A minibinder for a putative pre-16S rRNA nuclease

The binder covered a surface where an exposed loop and strand lay beside helices, mixing hydrophobic side chains with charged ones. This target was a putative pre-16S rRNA nuclease from Gemmataceae, possibly a single domain of it.

Target sequence: MTLPARGRLLGIDPGTVRIGLAVCDPDRIIASPHGTYERRSPDADAAFFRQLMKAEQIVGFVVGLPISLNDTEGPKAKESREFAMWLTAETGLPVAFSDERFTSSYAEDSLIAAGVRRDKRKGKRDRIAAQFILQAFLDVK

Starting binder: SREEIEELIRRFARAYEDMMRNYRRQLREARENDDDDDDDRRLIPIVYGQLFEYLMRRFREEYEEVMRQ

Modelled complex:
Amino acid sequence: MTLPARGRLLGIDPGTVRIGLAVCDPDRIIASPHGTYERRSPDADAAFFRQLMKAEQIVGFVVGLPISLNDTEGPKAKESREFAMWLTAETGLPVAFSDERFTSSYAEDSLIAAGVRRDKRKGKRDRIAAQFILQAFLDVK
Amino acid sequence: SREEIEELIRRFARAYEDMMRNYRRQLREARENDDDDDDDRRLIPIVYGQLFEYLMRRFREEYEEVMRQ
């Protein structure tokens, strides 16, 4: 199942406790931080995403895919793929992956220069990480 | 062509309006949720400032590309 050619995408950083969220405009020019969601039960999580996709008119999702520098997929990548399969099953919308190895968009570079970057503390800056994930996807030709 | 420029302007205006709608929502929600992470709240205006500058840079680059054709 492939993403539609146009329409708003929701970028997702699928952390273990909190999920970071970003959205883009319908023409997919710019991603912006949207919010965070604290994971609950699978049913509550599904209801959240179904409500969010309707409220934001989402046509597809972009999930971060952590691949090591030697091009191997570890347990975190498997968790991301399992999350994506679950999300498609619960929402009916396609999911694409964003390769987290390449995060050098101009927007991200500007944020880093301003001192804004991922924080290693649990739950902090999850929506900013999701913005990086989504913008990197949009910037790929 | 003039049509290409007008469409470029519309696309970027829509992108800006969409970004600002999301920004205003986050500011409202941050005010209503006192126990949210303070670092995220303080960083949101800074982040959106940088996103605005990125959007303007993208507009200039695409405008120049259209004018070359």

All structures and binding effects here were computed estimates, and none was measured. The binder's first helix lay along target D25 to H34, while its second also reached target L111, I128 and Q135. Each trial modified the baseline, the best design so far, and was kept only if it ranked higher.

Trial 1 replaced M to L at position 19, D to E at 39 and R to K at 58. M19 and R58 had grazed the target, while D39 paired with target K124. Together, these were predicted to benefit binding. E39 lost its salt bridge, but L19 settled against target I30 and K58 paired with target D139, perhaps more than compensating. This became the baseline.

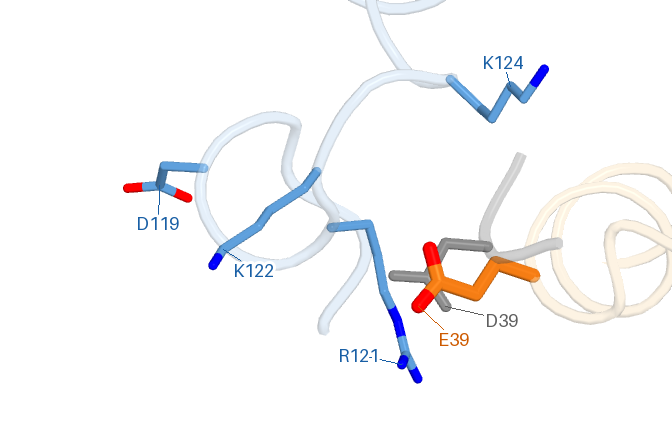
D to E at position 39 near target K124, with the old side chain gray, the new one orange and target residues blue. The close-ups each come from a single predicted structure, whose polar contacts are dashed; some don't hold up in repeat predictions, and the text doesn't count them.

Trial 2 tried R to Y at position 11, R to V at 25 and Y to F at 54. R11 had touched target D27 and I29, R25 grazed target H34, and Y54 lay against target I30 and hydrogen-bonded to target D139. The variant was expected to underperform the baseline. Y11 lost I29 and F54 lacked the bonding hydroxyl, though neither loss was isolated.

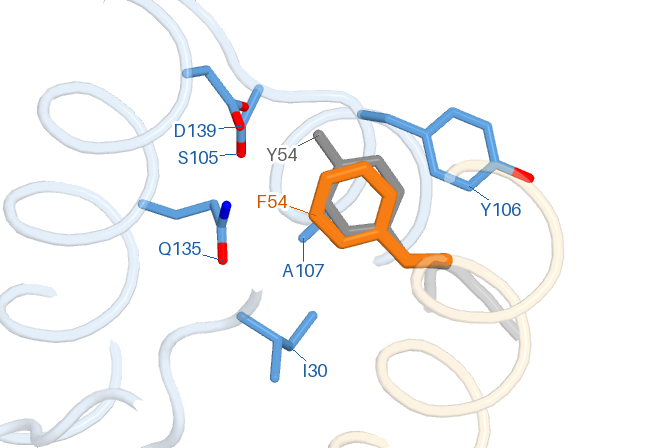
Y to F at position 54, with target I30, Y106, Q135 and D139.

Trial 3 combined Q to N at position 26, D to Y at 40, V to F at 47 and L to K at 51. In order, the originals had bonded to target H34 and R127, grazed K124, touched P33 and I128, and touched S32. In the model, this looked like a step backward. K51 gained hydrogen bonds to target A31, Q131 and Q135, but partly burying its charge, or accommodating the new rings, may have cost more.

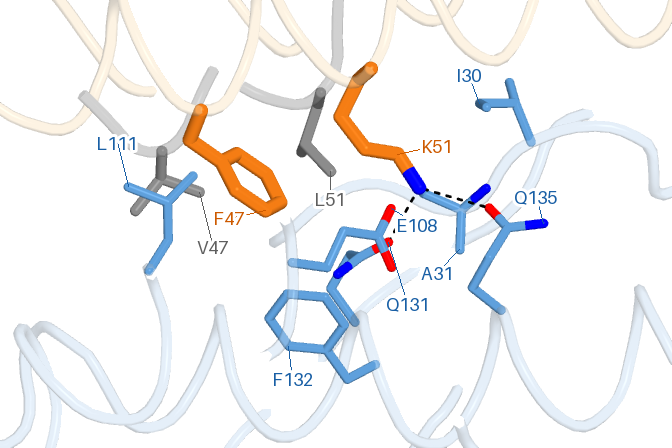
L to K at position 51 and V to F at 47, with target A31, L111, Q131 and Q135.

Trial 4 brought R to W at position 11, A to Q at 15, D to M at 18 and R to N at 25. R11 and A15 had rested on the target's D25–I29 loop, D18 paired with target R8, and R25 made little contact. Predicted binding fell sharply. The binder could not be placed reliably, possibly reflecting crowding at 15 and the lost charge at 18.

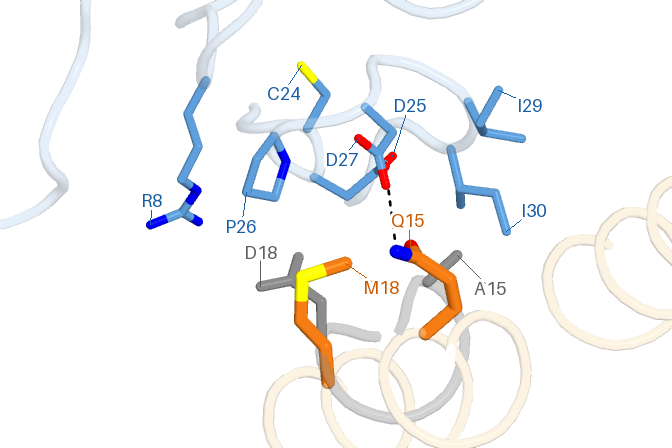
A to Q at position 15 and D to M at 18, with target R8, D25 and I29.

Trial 5 tested R to K at position 11, R to D at 42, Y to F at 48 and L to H at 55. R11 and L55 had touched the target's loop, R42 had no steady partner, and Y48 bonded to target P33's backbone. The modelled complex bound less tightly. F48 lost that bond, K11 sat near the like-charged target R6, and binder Y54 lost target D139, all plausible costs.

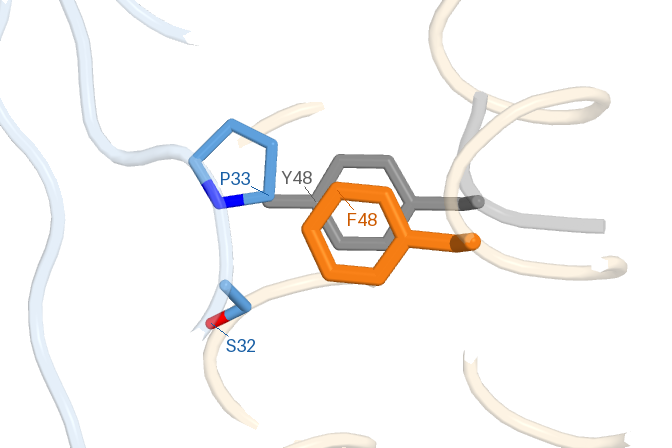
Y to F at position 48, with target S32 and P33.

Trial 6 used A to K at position 15, L to A at 19 and R to Q at 25. A15 had nestled against target D25 and I29, L19 touched target I30, and R25 grazed target H34. The variant was predicted to bind far worse. No dependable placement emerged; lysine may have crowded the loop while alanine left I30 less covered.

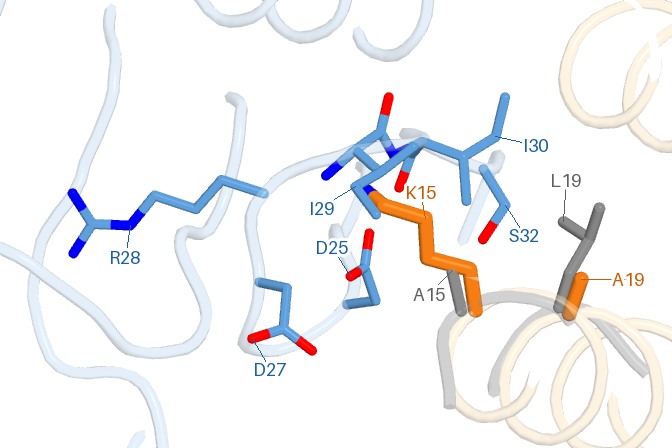
A to K at position 15 and L to A at 19, laid onto the earlier design's pose, with target D25, I29 and I30.

Trial 7 introduced L to Y at position 43, Y to M at 54 and L to S at 55. L43 had touched target V116, Y54 and L55 met target I30, and Y54 bonded to target D139. The set was predicted to be neutral. Y43 spread onto target L111, K124 and I128, perhaps offsetting the lost bond, while both other positions kept I30.

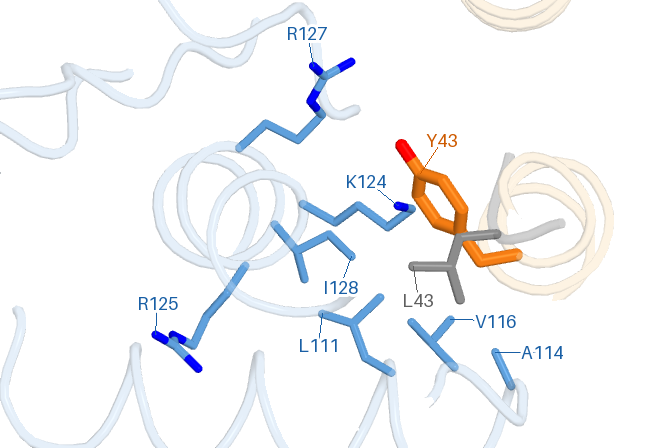
L to Y at position 43, with target L111, V116, K124 and I128.

Trial 8 joined R to K at position 14, L to K at 19, N to S at 22 and Y to F at 54. The originals had engaged target D27, I30, S32 and D139, respectively. The variant was expected to trail the baseline. K14 and S22 kept their partners and F54 lost D139. K19 added hydrogen bonds, but its charge may have suited the hydrophobic I30 poorly.

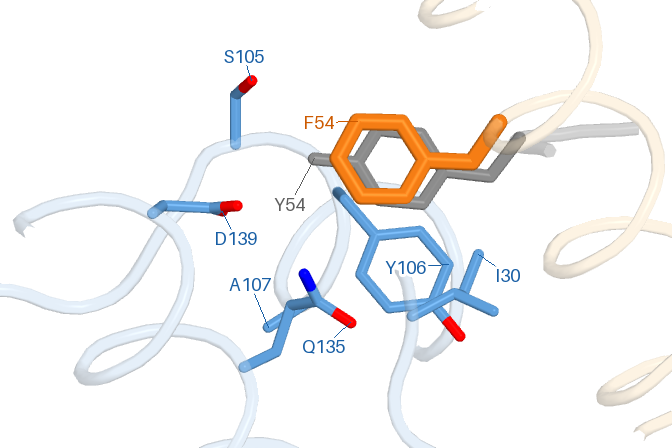
Y to F at position 54, with target I30, Q135 and D139.

Trial 9 tried R to I at position 21, V to L at 47 and Y to L at 54. R21 had no steady partner, V47 touched target P33 and I128, and Y54 spanned target I30 to D139. Computationally, this looked like a wash. L47 kept I128, and L54 kept target I30 and Q135, suggesting that the D139 hydrogen bond was dispensable.

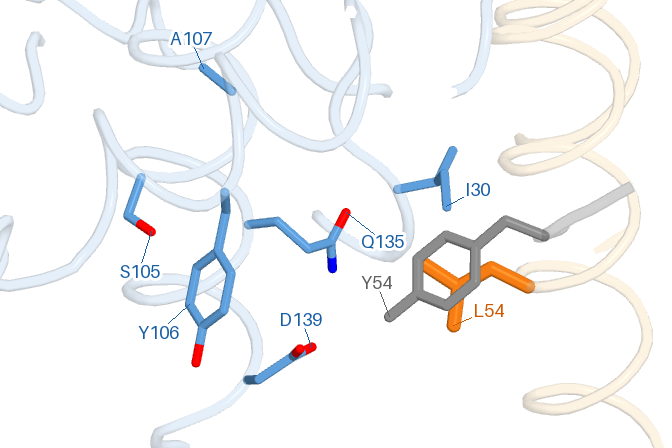
Y to L at position 54, with target I30, Y106, Q135 and D139.

Trial 10 combined F to L at position 12, R to Y at 14 and R to E at 42. F12 had covered target I29, R14 paired with target D27, and R42 lacked steady contact. Predicted binding dropped steeply. L12 left I29 and Y14 only brushed D27, probably loosening the first helix's hold on the loop.

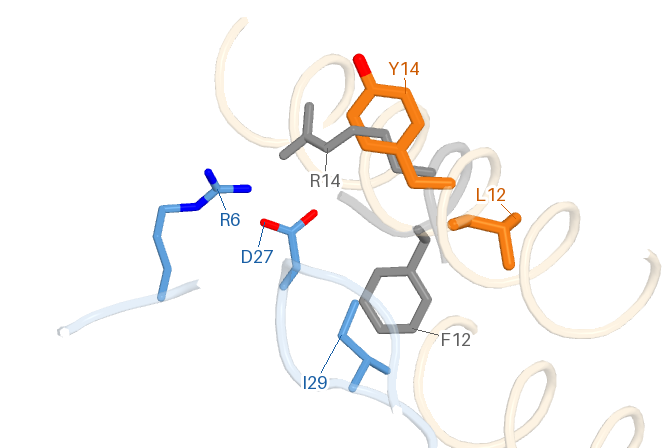
R to Y at position 14 and F to L at 12, with target D27 and I29.

Trial 11 tested F to Y at position 12, D to V at 37 and D to N at 40. F12 had touched target I29, D37 in the binder's loop touched target K124, and D40 grazed target K124 and R127. The modelled complex bound about as tightly as the baseline. Y12 kept a ring on I29, while V37 and N40 gave up contacts that apparently mattered little.

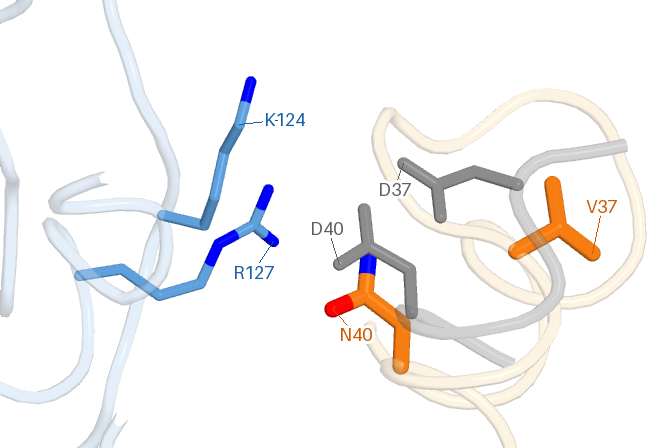
D to N at position 40 and D to V at 37, with target K124 and R127.

Trial 12 brought R to K at position 14, D to Y at 18, D to Y at 37 and D to Q at 40. R14 and D18 had paired with target D27 and R8, while D37 and D40 lay near target K124. The variant was predicted to bind worse. Y18 bonded to the backbone of target V23 and C24, but lost R8, and binder A15 left target D25. Those losses may have dominated.

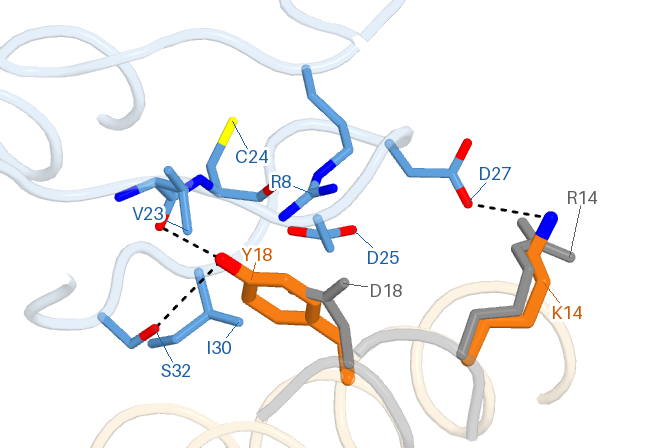
D to Y at position 18 and R to K at 14, with target R8, V23, C24 and D27.

Trial 13 used A to G at position 15, L to V at 51, L to Y at 55 and K to P at 58. The originals had met target I29, S32, I30 and D139, respectively. These were predicted to be highly detrimental. The binder's position became uncertain, perhaps because glycine and proline both tend to destabilize helices.

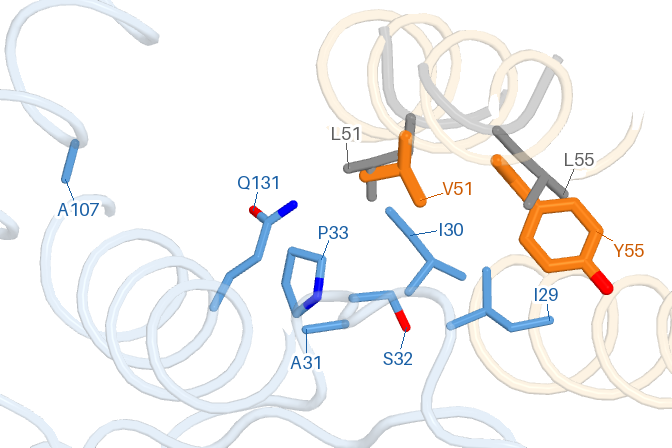
L to V at position 51 and L to Y at 55, with target I30 and S32.

Trial 14 introduced L to P at position 19, E to L at 29 and Y to Q at 54. L19 and Y54 had shared target I30, while binder E29 grazed target H34. The variant was expected to fall far short of the baseline. Q54 kept I30, but P19 hardly reached it and the binder shifted, plausibly because proline distorted the first helix.

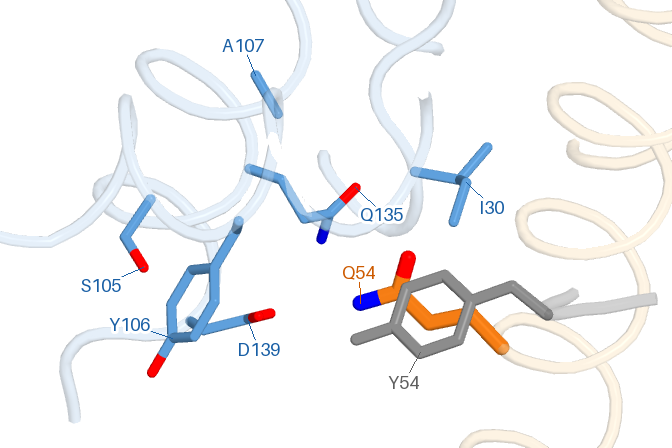
Y to Q at position 54, with target I30, Q135 and D139.

Trial 15 joined R to L at position 14, A to R at 15 and R to Q at 42. R14 had paired with target D27, A15 touched target D25 and I29, and R42 had no steady partner. The prediction looked like a large step backward. R15 took over D27, but binder R11 and F12 lost I29, suggesting that its bulk pried the helix away.

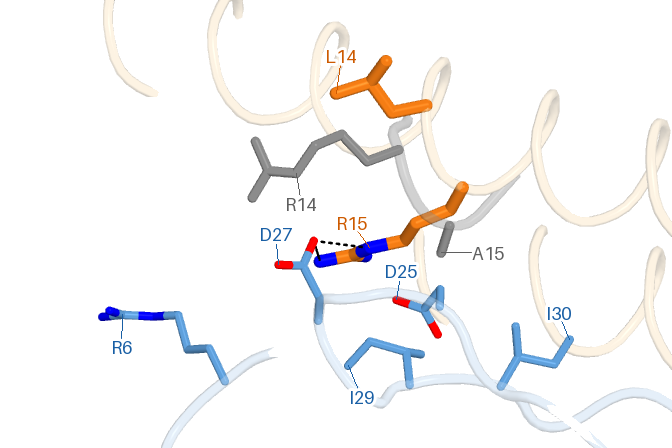
A to R at position 15 and R to L at 14, with target D25, D27 and I29.

Trial 16 tried M to K at position 20, N to Q at 22, I to Y at 46 and L to Q at 51. M20 had no steady partner, N22 and L51 met target S32, and I46 grazed target L111. Predicted binding rose. Q22 moved to target V23, and Y46 covered target S110, A113 and A114. Q51 bonded to target Q135 and the A31 backbone, much as lysine had, but without a charge. Either Y46 or Q51 could have helped, and all four replacements were kept.

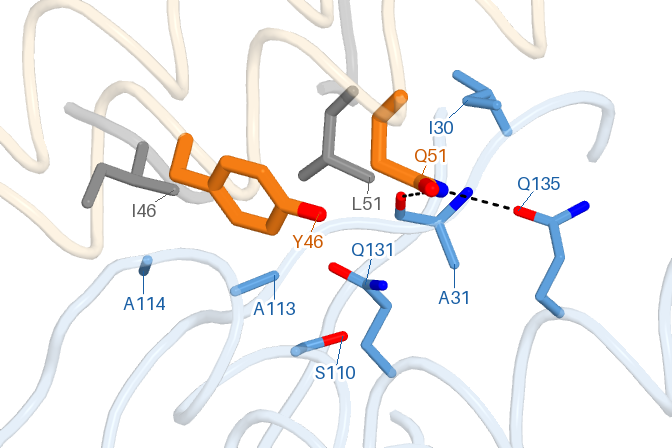
L to Q at position 51 and I to Y at 46, with target A31, S110, A113, A114 and Q135.

The best design overall carried the replacements from trials 1 and 16: SREEIEELIRRFARAYEDLKRQYRRQLREARENDDDDDEDRRLIPYVYGQQFEYLMRKFREEYEEVMRQ

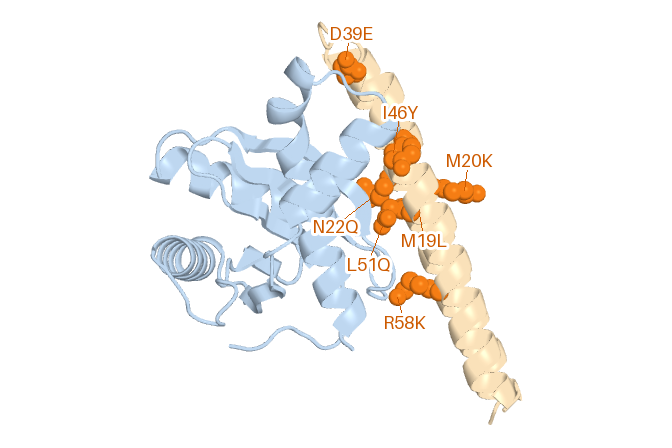
The final complex, with the target pale blue, the binder pale orange and side chains differing from the start as orange spheres.

Although replacements were only tested in groups, the predictions favored a close fit around target I29 and I30: an aromatic at binder position 12, alanine at 15 and leucine at 19. Flanking them, binder R14 and D18 complemented target D27 and R8. On the second helix, the favored combination put Y46 against target A113 and A114, a modest hydrophobic residue at 47 against target I128, and Y48 against target P33. Neutral, polar Q51 faced target Q135, and K58 paired with target D139. Position 54 tolerated methionine or leucine on target I30, though both phenylalanine variants ranked lower.

The predictions argued against bulk or glycine at 15, lysine at 19 or 51, proline within the helices, and removing the charges at 14 or 18. Extra hydrogen bonds alone did not ensure better predicted binding.